# Substitutions in a nanobody against N-acetyltransferase 9

The target is N-acetyltransferase 9 from *Smittium culicis*.

Target sequence: MIGDVNLYINDDYNPKRAEIEVMIADNKFRGQGIAQEALELMMKFSVTKIGITTFYGRILEKNAASIGLFKKLGFIQTERSEFFKQVTLELQLDDDNVEEYKNAYNLVKVQNYA

Starting nanobody, numbered sequentially along the chain: QVQLVESGGGLVQAGGSLRLSCAASGSISSDDLMGWYRQAPGKQRELVATILGPIVKIYADSVKGRFTISRDNAKNTVYLQMNSLKPEDTAVYYCRHQSRSGDSGDQYWGQGTQVTVSS

Predicted structure:
């Protein structure tokens, strides 16, 4: 099992807002961009097919790799929980970004890891 | 030409668990979208979970932490593990297959399996 990239949708408060959770289990795949490719595919699909415009993730403070990956993708830190030792990273897309994601989705090829 | 057969539905008490299976046959690819939708009486059909490629999973927020989607490519089967079931999970659950190409003419649905959660 390479890992999981999970998205949770249909937030009653804001249906265009979705939570991302990322876990990559296999050490030899860390640092190969697999997580970045999965996140980009999931976000492009979600914007294009579901209508999501805001993504956020809650990541353990000690998980520098995940924090760095989200920041590389344009997420910014919006909250910190001392009790849970987590940071919240958020990406809010404007209309131009949404159109860019839709165009990019039509060009994306789902990668086969078998 | 894709055929989908759901199984694993039934009657269960609140707090219980069920595992739904969707066996796919015909012309399918590991790149294709597979997922579960549900429709309760008087409500619109809604996405429960979908799996896209090997590691991307999308869930309704209402099932977070309770339901898990998985795929066994060797068996061409998608599963939905449903834990901590609530009466509001009562619905007909449908398996869906859709080609990655985005052509709506290439989507397929199973017949549905009833899940009933009693209080």

All structures and binding effects here are inferred by computation rather than observed.

## Trial 1: L52V and Y59L

In the binder's CDR2, Leu52 rests on the target's helical Leu41 and Phe45. Binder Tyr59 lies against target Asn6 and Tyr8 and forms backbone hydrogen bonds with Leu7 and Ile9. Together, L52V and Y59L bring a large predicted loss of affinity against the starting design, which remains the baseline. The variant has no reliable pose. Both side chains shrink, so lost packing is plausible at either site.

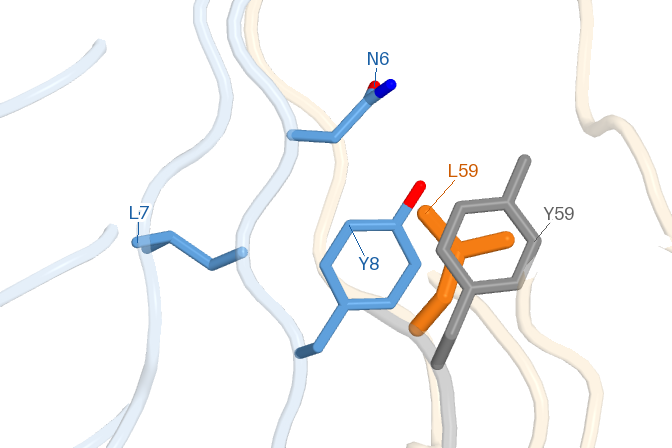
Y59L beside target Asn6, Leu7 and Tyr8, with the old side chain gray, the new one orange and the target blue. Dashes in these pictures mark polar contacts in a single prediction; the text follows the consensus of the predictions, so the two can differ.

## Trial 2: D31E and L52I

Binder Asp31, in CDR1, has no lasting target contact, while Leu52 meets target Leu41 and Phe45. With D31E and L52I, we'd expect binding on par with the baseline, which stays. Glu31 grazes target Lys109 and Val110. Ile52 keeps Phe45 and trades Leu41 for Val110, and binder Ile55 loses its packing against target Val5. These small shifts may cancel.

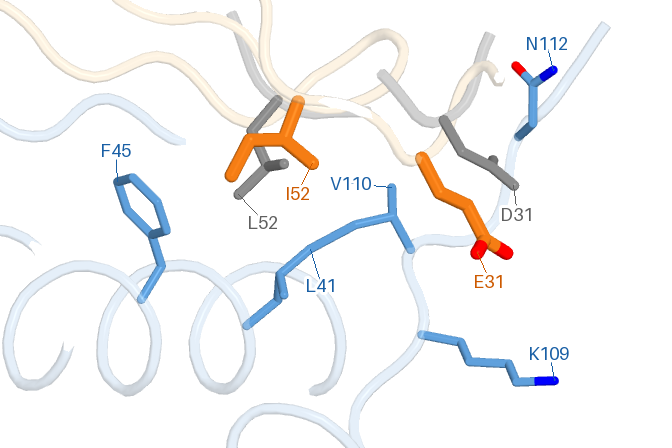
L52I and D31E with target Leu41, Phe45, Lys109, Val110 and Asn112.

## Trial 3: D31K

D31K reverses the charge of the binder's unengaged Asp31. The nanobody is predicted to bind much as before, and the baseline stands. Lys31 only brushes target Asn112, while binder Leu52 slips off target Leu41. Charge seems to matter little at this peripheral position.

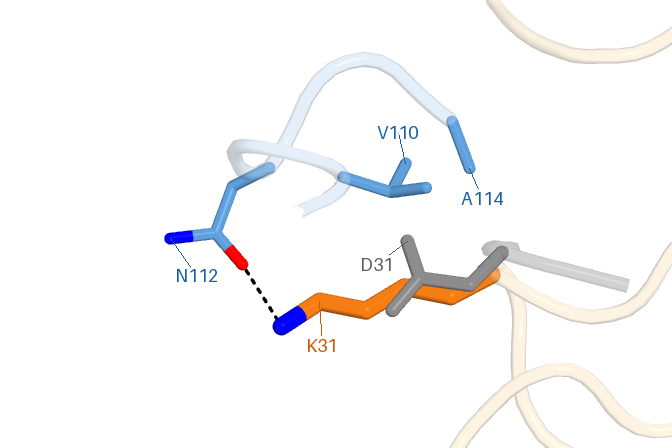
D31K near target Val110, Asn112 and Ala114.

## Trial 4: I58L

Binder Ile58, in CDR2, nestles among the target's strand residues Leu7 and Ile9 and helix residues Phe45 and Ile50. Introducing I58L compromises the predicted affinity, so Ile58 stays. The variant cannot be placed with confidence. Leucine has the same size but branches farther from the backbone, suggesting that this hydrophobic pocket selects for shape.

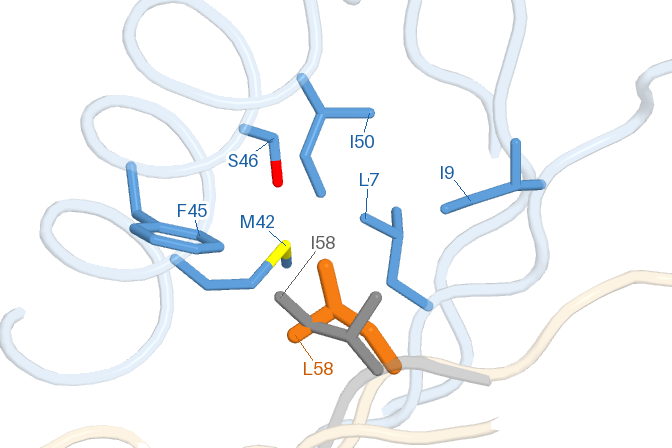
I58L among target Leu7, Ile9, Met42, Phe45, Ser46 and Ile50.

## Trial 5: R100L and D106I

In the binder's CDR3, Arg100 skims target Leu41, Tyr105, Val108 and Lys109, and Asp106 has no steady partner on the target. The predicted consequence of R100L with D106I is a loss in binding, and neither is kept. Leu100 lightly touches target Tyr105, Lys109 and Tyr113, while Ile106 stays unengaged. These contacts do not explain the loss.

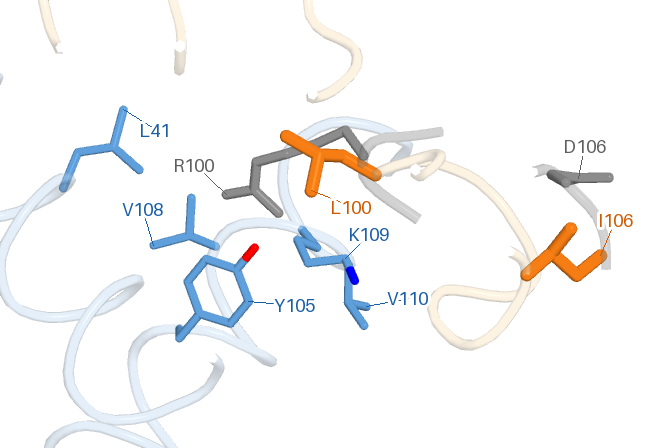
R100L and D106I with target Leu41, Tyr105, Val108, Lys109 and Val110.

## Trial 6: D31E

D31E alone lengthens the binder's Asp31, which lacks a stable contact. Predicted affinity is at parity, leaving the baseline in place. Glu31 also finds no partner, as suits a position outside the interface, although binder Leu47 now meets target Ile9.

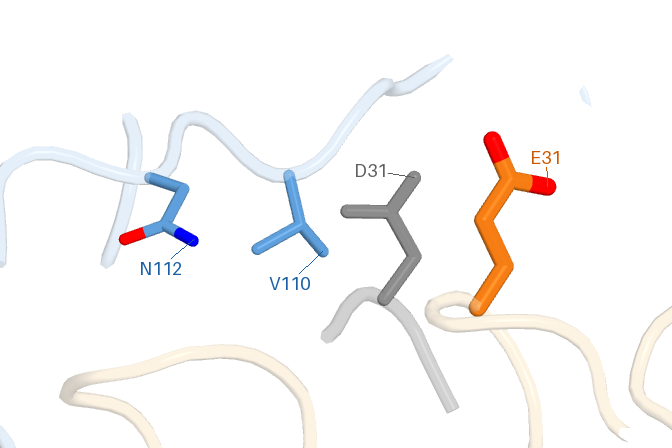
D31E near target Val110 and Asn112.

## Trial 7: Y59D

Y59D replaces the binder ring that lies against target Asn6 and Tyr8. We'd expect this variant to bind far more weakly than the baseline, and it is dropped. No dependable pose emerges. A short, charged side chain probably cannot replace the broad aromatic surface beside the target's strand.

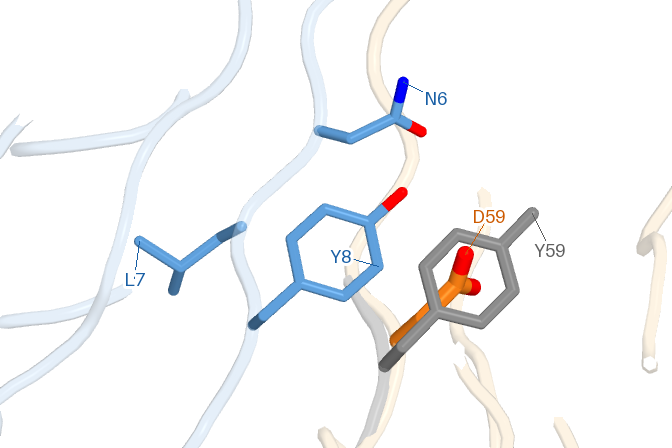
Y59D beside target Asn6, Leu7 and Tyr8.

## Trial 8: D31V and I58Y

D31V alters the binder's unengaged Asp31, and I58Y alters its contact with target Leu7, Ile9, Phe45 and Ile50. The pair makes predicted binding far worse and is discarded. The complex is too uncertain to read contacts from. Since position 31 tolerates other changes, crowding by Tyr58 is the likelier cause, though it is not isolated.

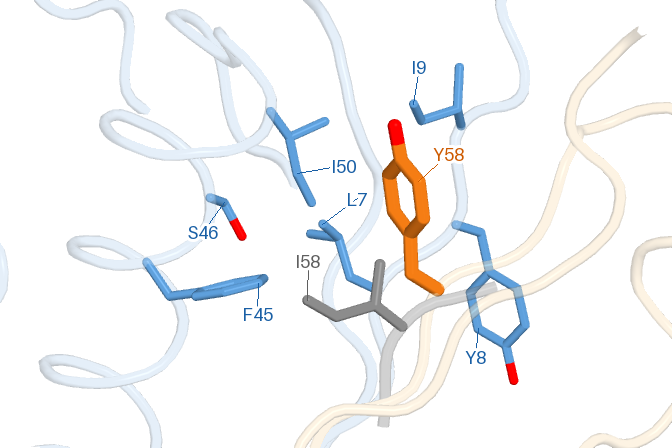
I58Y among target Leu7, Tyr8, Ile9, Phe45, Ser46 and Ile50.

## Trial 9: I58R and Y59M

Binder Ile58 occupies the target's hydrophobic pocket, and Tyr59 flanks target Asn6 and Tyr8. Introduced together, I58R and Y59M severely compromise the predicted affinity, and the baseline holds. Again there is no trustworthy pose. Burying a charge and removing the ring could each be responsible.

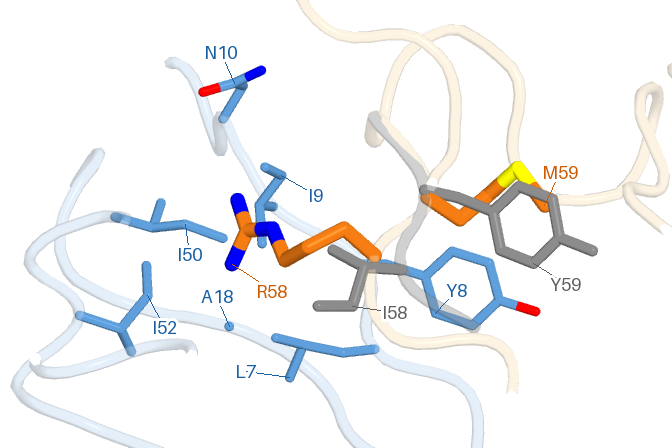
I58R and Y59M, laid onto the earlier design's pose, with target Leu7, Tyr8, Ile9, Asn10, Ala18, Ile50 and Ile52.

## Trial 10: Y59D and R100M

Y59D removes the binder's ring from target Asn6 and Tyr8, while R100M replaces the arginine that skims target Leu41, Tyr105, Val108 and Lys109. The predicted consequence is a large loss, so both are set aside. The pose is unresolved, as with Y59D alone, and Met100 offers no evident rescue.

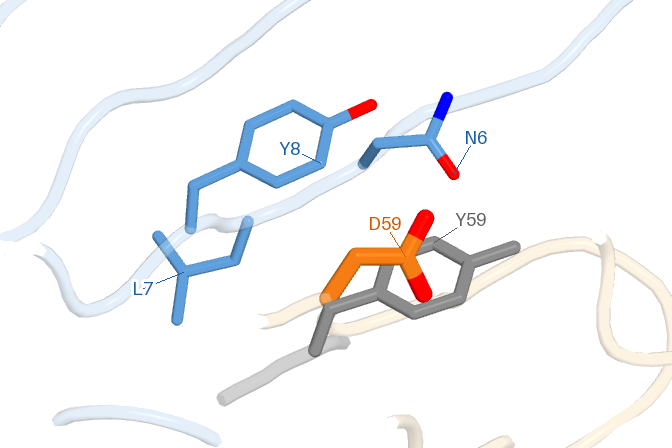
Y59D with target Asn6, Leu7 and Tyr8.

## Trial 11: V56I

Binder Val56, in CDR2, sits against Ala38 and Met42 on a target helix. V56I yields a predicted gain in affinity and becomes the baseline. Ile56 keeps both contacts and reaches target Leu41, so its extra carbon probably fills spare hydrophobic space. Nearby, binder Lys57 settles against target Asp4, while Ile55 loses its packing with Val5.

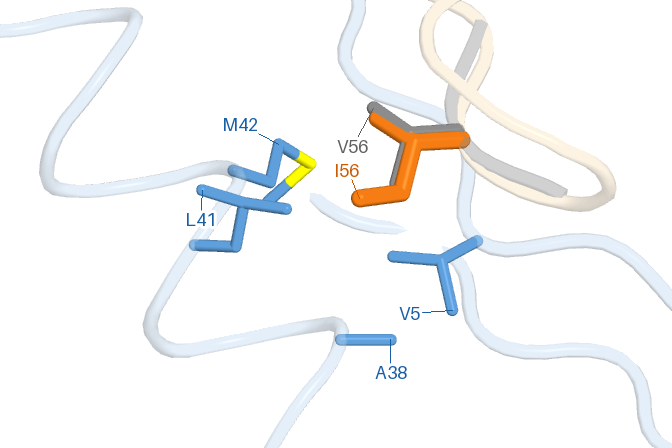
V56I with target Val5, Ala38, Leu41 and Met42.

## Trial 12: K57L and Y59W

Binder Lys57 forms a salt bridge with target Asp4 and backbone hydrogen bonds with Val5 and Leu7. Binder Tyr59 lies against target Tyr8. For K57L with Y59W, we'd expect weaker binding than the baseline's, and neither is adopted. Both positions keep their backbone bonds. Leu57 touches target Asn6, while Trp59 hydrogen-bonds to it and retains Tyr8. The lost salt bridge may explain the decline, but binder Ile56 also leaves target Ala38, and the substitutions are not separated.

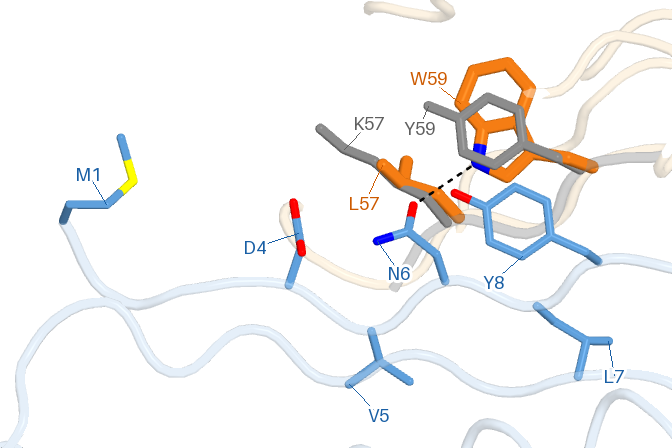
K57L and Y59W along target Met1, Asp4, Val5, Asn6, Leu7 and Tyr8.

## Trial 13: I55W

Binder Ile55, in CDR2, touches target Ile2, Gly3 and Ala38 and makes a backbone hydrogen bond with Val5. I55W is predicted to make the nanobody bind worse, so Ile55 stays. Trp55 exchanges Ala38 for target Ile24 and Ile34 and keeps the rest. The bulky ring may fit less snugly despite its wider reach.

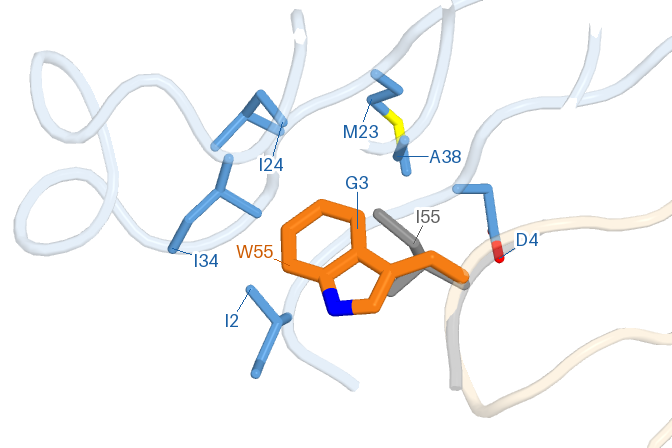
I55W among target Ile2, Gly3, Asp4, Met23, Ile24, Ile34 and Ala38.

## Trial 14: D103S

Binder Asp103, in CDR3, makes no persistent target contact. With D103S introduced, predicted affinity is conserved, and the baseline is unchanged. Ser103 is equally unengaged, which probably explains the indifference. Elsewhere, binder Asp61 loses touch with target Asn10.

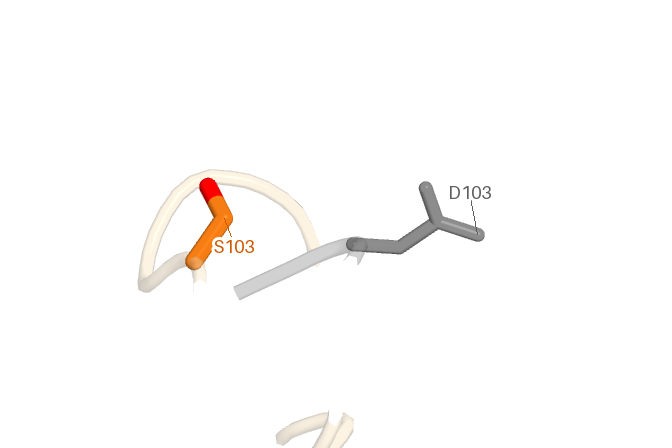
D103S, with the old binder laid onto the new pose and no target residue close enough to draw.

## Trial 15: L33V and S104D

The binder's Leu33, in CDR1, leans on target Phe45, while its Ser104, in CDR3, has no steady contact. The predicted consequence of L33V with S104D is a gain, and both enter the baseline. Val33 retains Phe45, Asp104 forms a salt bridge with target Lys49, and binder Leu47 meets target Ile9. The new charge pair is a plausible cause, though neither substitution is tested alone.

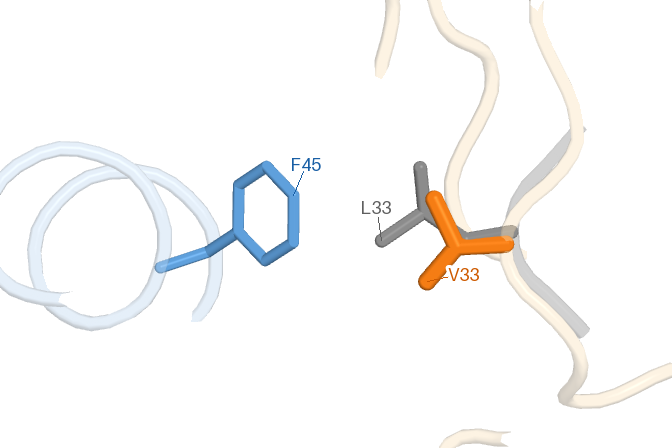
L33V against target Phe45.

## Trial 16: R100L and S101Y

Binder Arg100 grazes target Leu41, Val108, Lys109 and Tyr113, and binder Ser101 rests on Tyr113. R100L with S101Y gives a predicted affinity gain and becomes the baseline. Leu100 lies against target Leu41 and Phe45, its backbone hydrogen-bonding to Tyr105. Tyr101 covers target Tyr105, Val108 and Lys109.

Binder Gly102 moves its backbone bond from target Lys109 to Lys49, and binder Ser62 bonds to target Asp11. Binder Leu47 and Leu52 release target Ile9 and Leu41, respectively. CDR3 seems to fit the helices more closely, but R100L also appears in the unfavorable trial 5, so its value may depend on its neighbors.

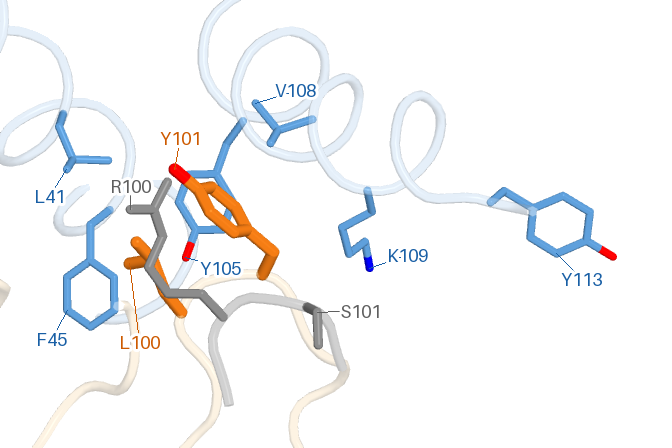
R100L and S101Y with target Leu41, Phe45, Tyr105, Val108, Lys109 and Tyr113.

## Trial 17: I56M and Y101N

Binder Ile56 contacts target Ala38, Leu41 and Met42, and binder Tyr101 covers target Tyr105, Val108 and Lys109. With I56M and Y101N, we'd expect weaker binding, so the baseline is retained. Met56 keeps the same partners, but Asn101 touches only target Asn112, and binder Gly102 loses its bond to target Lys49. Losing the ring is the likelier cause, although Met56 may contribute.

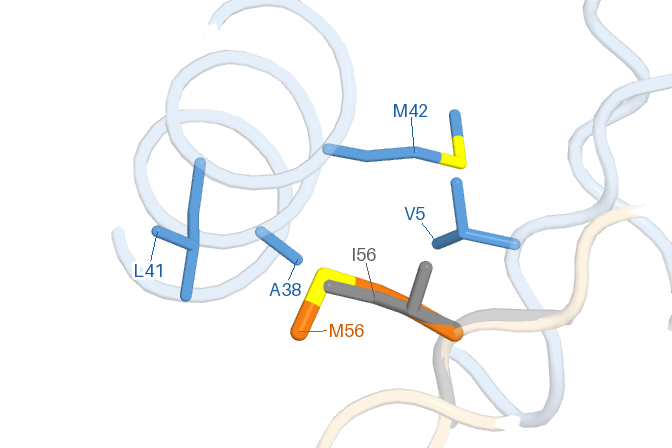
I56M with target Val5, Ala38, Leu41 and Met42.

## The final design

The best design carries L33V, V56I, R100L, S101Y and S104D. It is predicted to bind far better than the starting nanobody, with a confidently modelled interface.

Final sequence: QVQLVESGGGLVQAGGSLRLSCAASGSISSDDVMGWYRQAPGKQRELVATILGPIIKIYADSVKGRFTISRDNAKNTVYLQMNSLKPEDTAVYYCRHQSLYGDDGDQYWGQGTQVTVSS

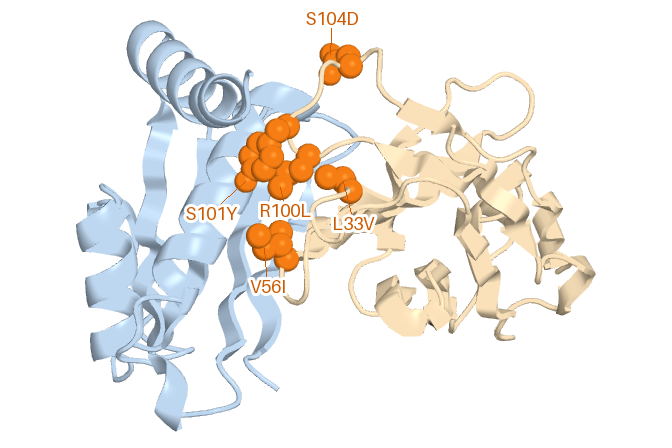
The final complex, with the target pale blue, the binder pale orange and side chains that differ from the start as orange spheres.

## What the target wants from a binder

The predictions favor a CDR2 whose backbone pairs with the target's strand at Val5, Leu7 and Ile9. Along it, they favor isoleucine at binder positions 55, 56 and 58, with Ile58 filling the pocket between strand and helix, and an aromatic ring at 59, preferably tyrosine, against target Tyr8.

On the target's helices, the favored design sets aliphatic side chains at binder positions 33, 52 and 100 against Phe45, and a tyrosine at 101 across Tyr105, Val108 and Lys109. Complementary charges surround this core: binder Lys57 pairs with target Asp4, Lys64 with Glu19 and Glu21, Asp104 with Lys49, and Asp103 with Lys109, though the last forms only in the later design.

The predictions argue against reshaping, enlarging or charging binder position 58, removing the ring at 59 and placing tryptophan at 55. Less directly, they discourage giving up Lys57 or Tyr101. Changing the charge or length at position 31 appears to offer little.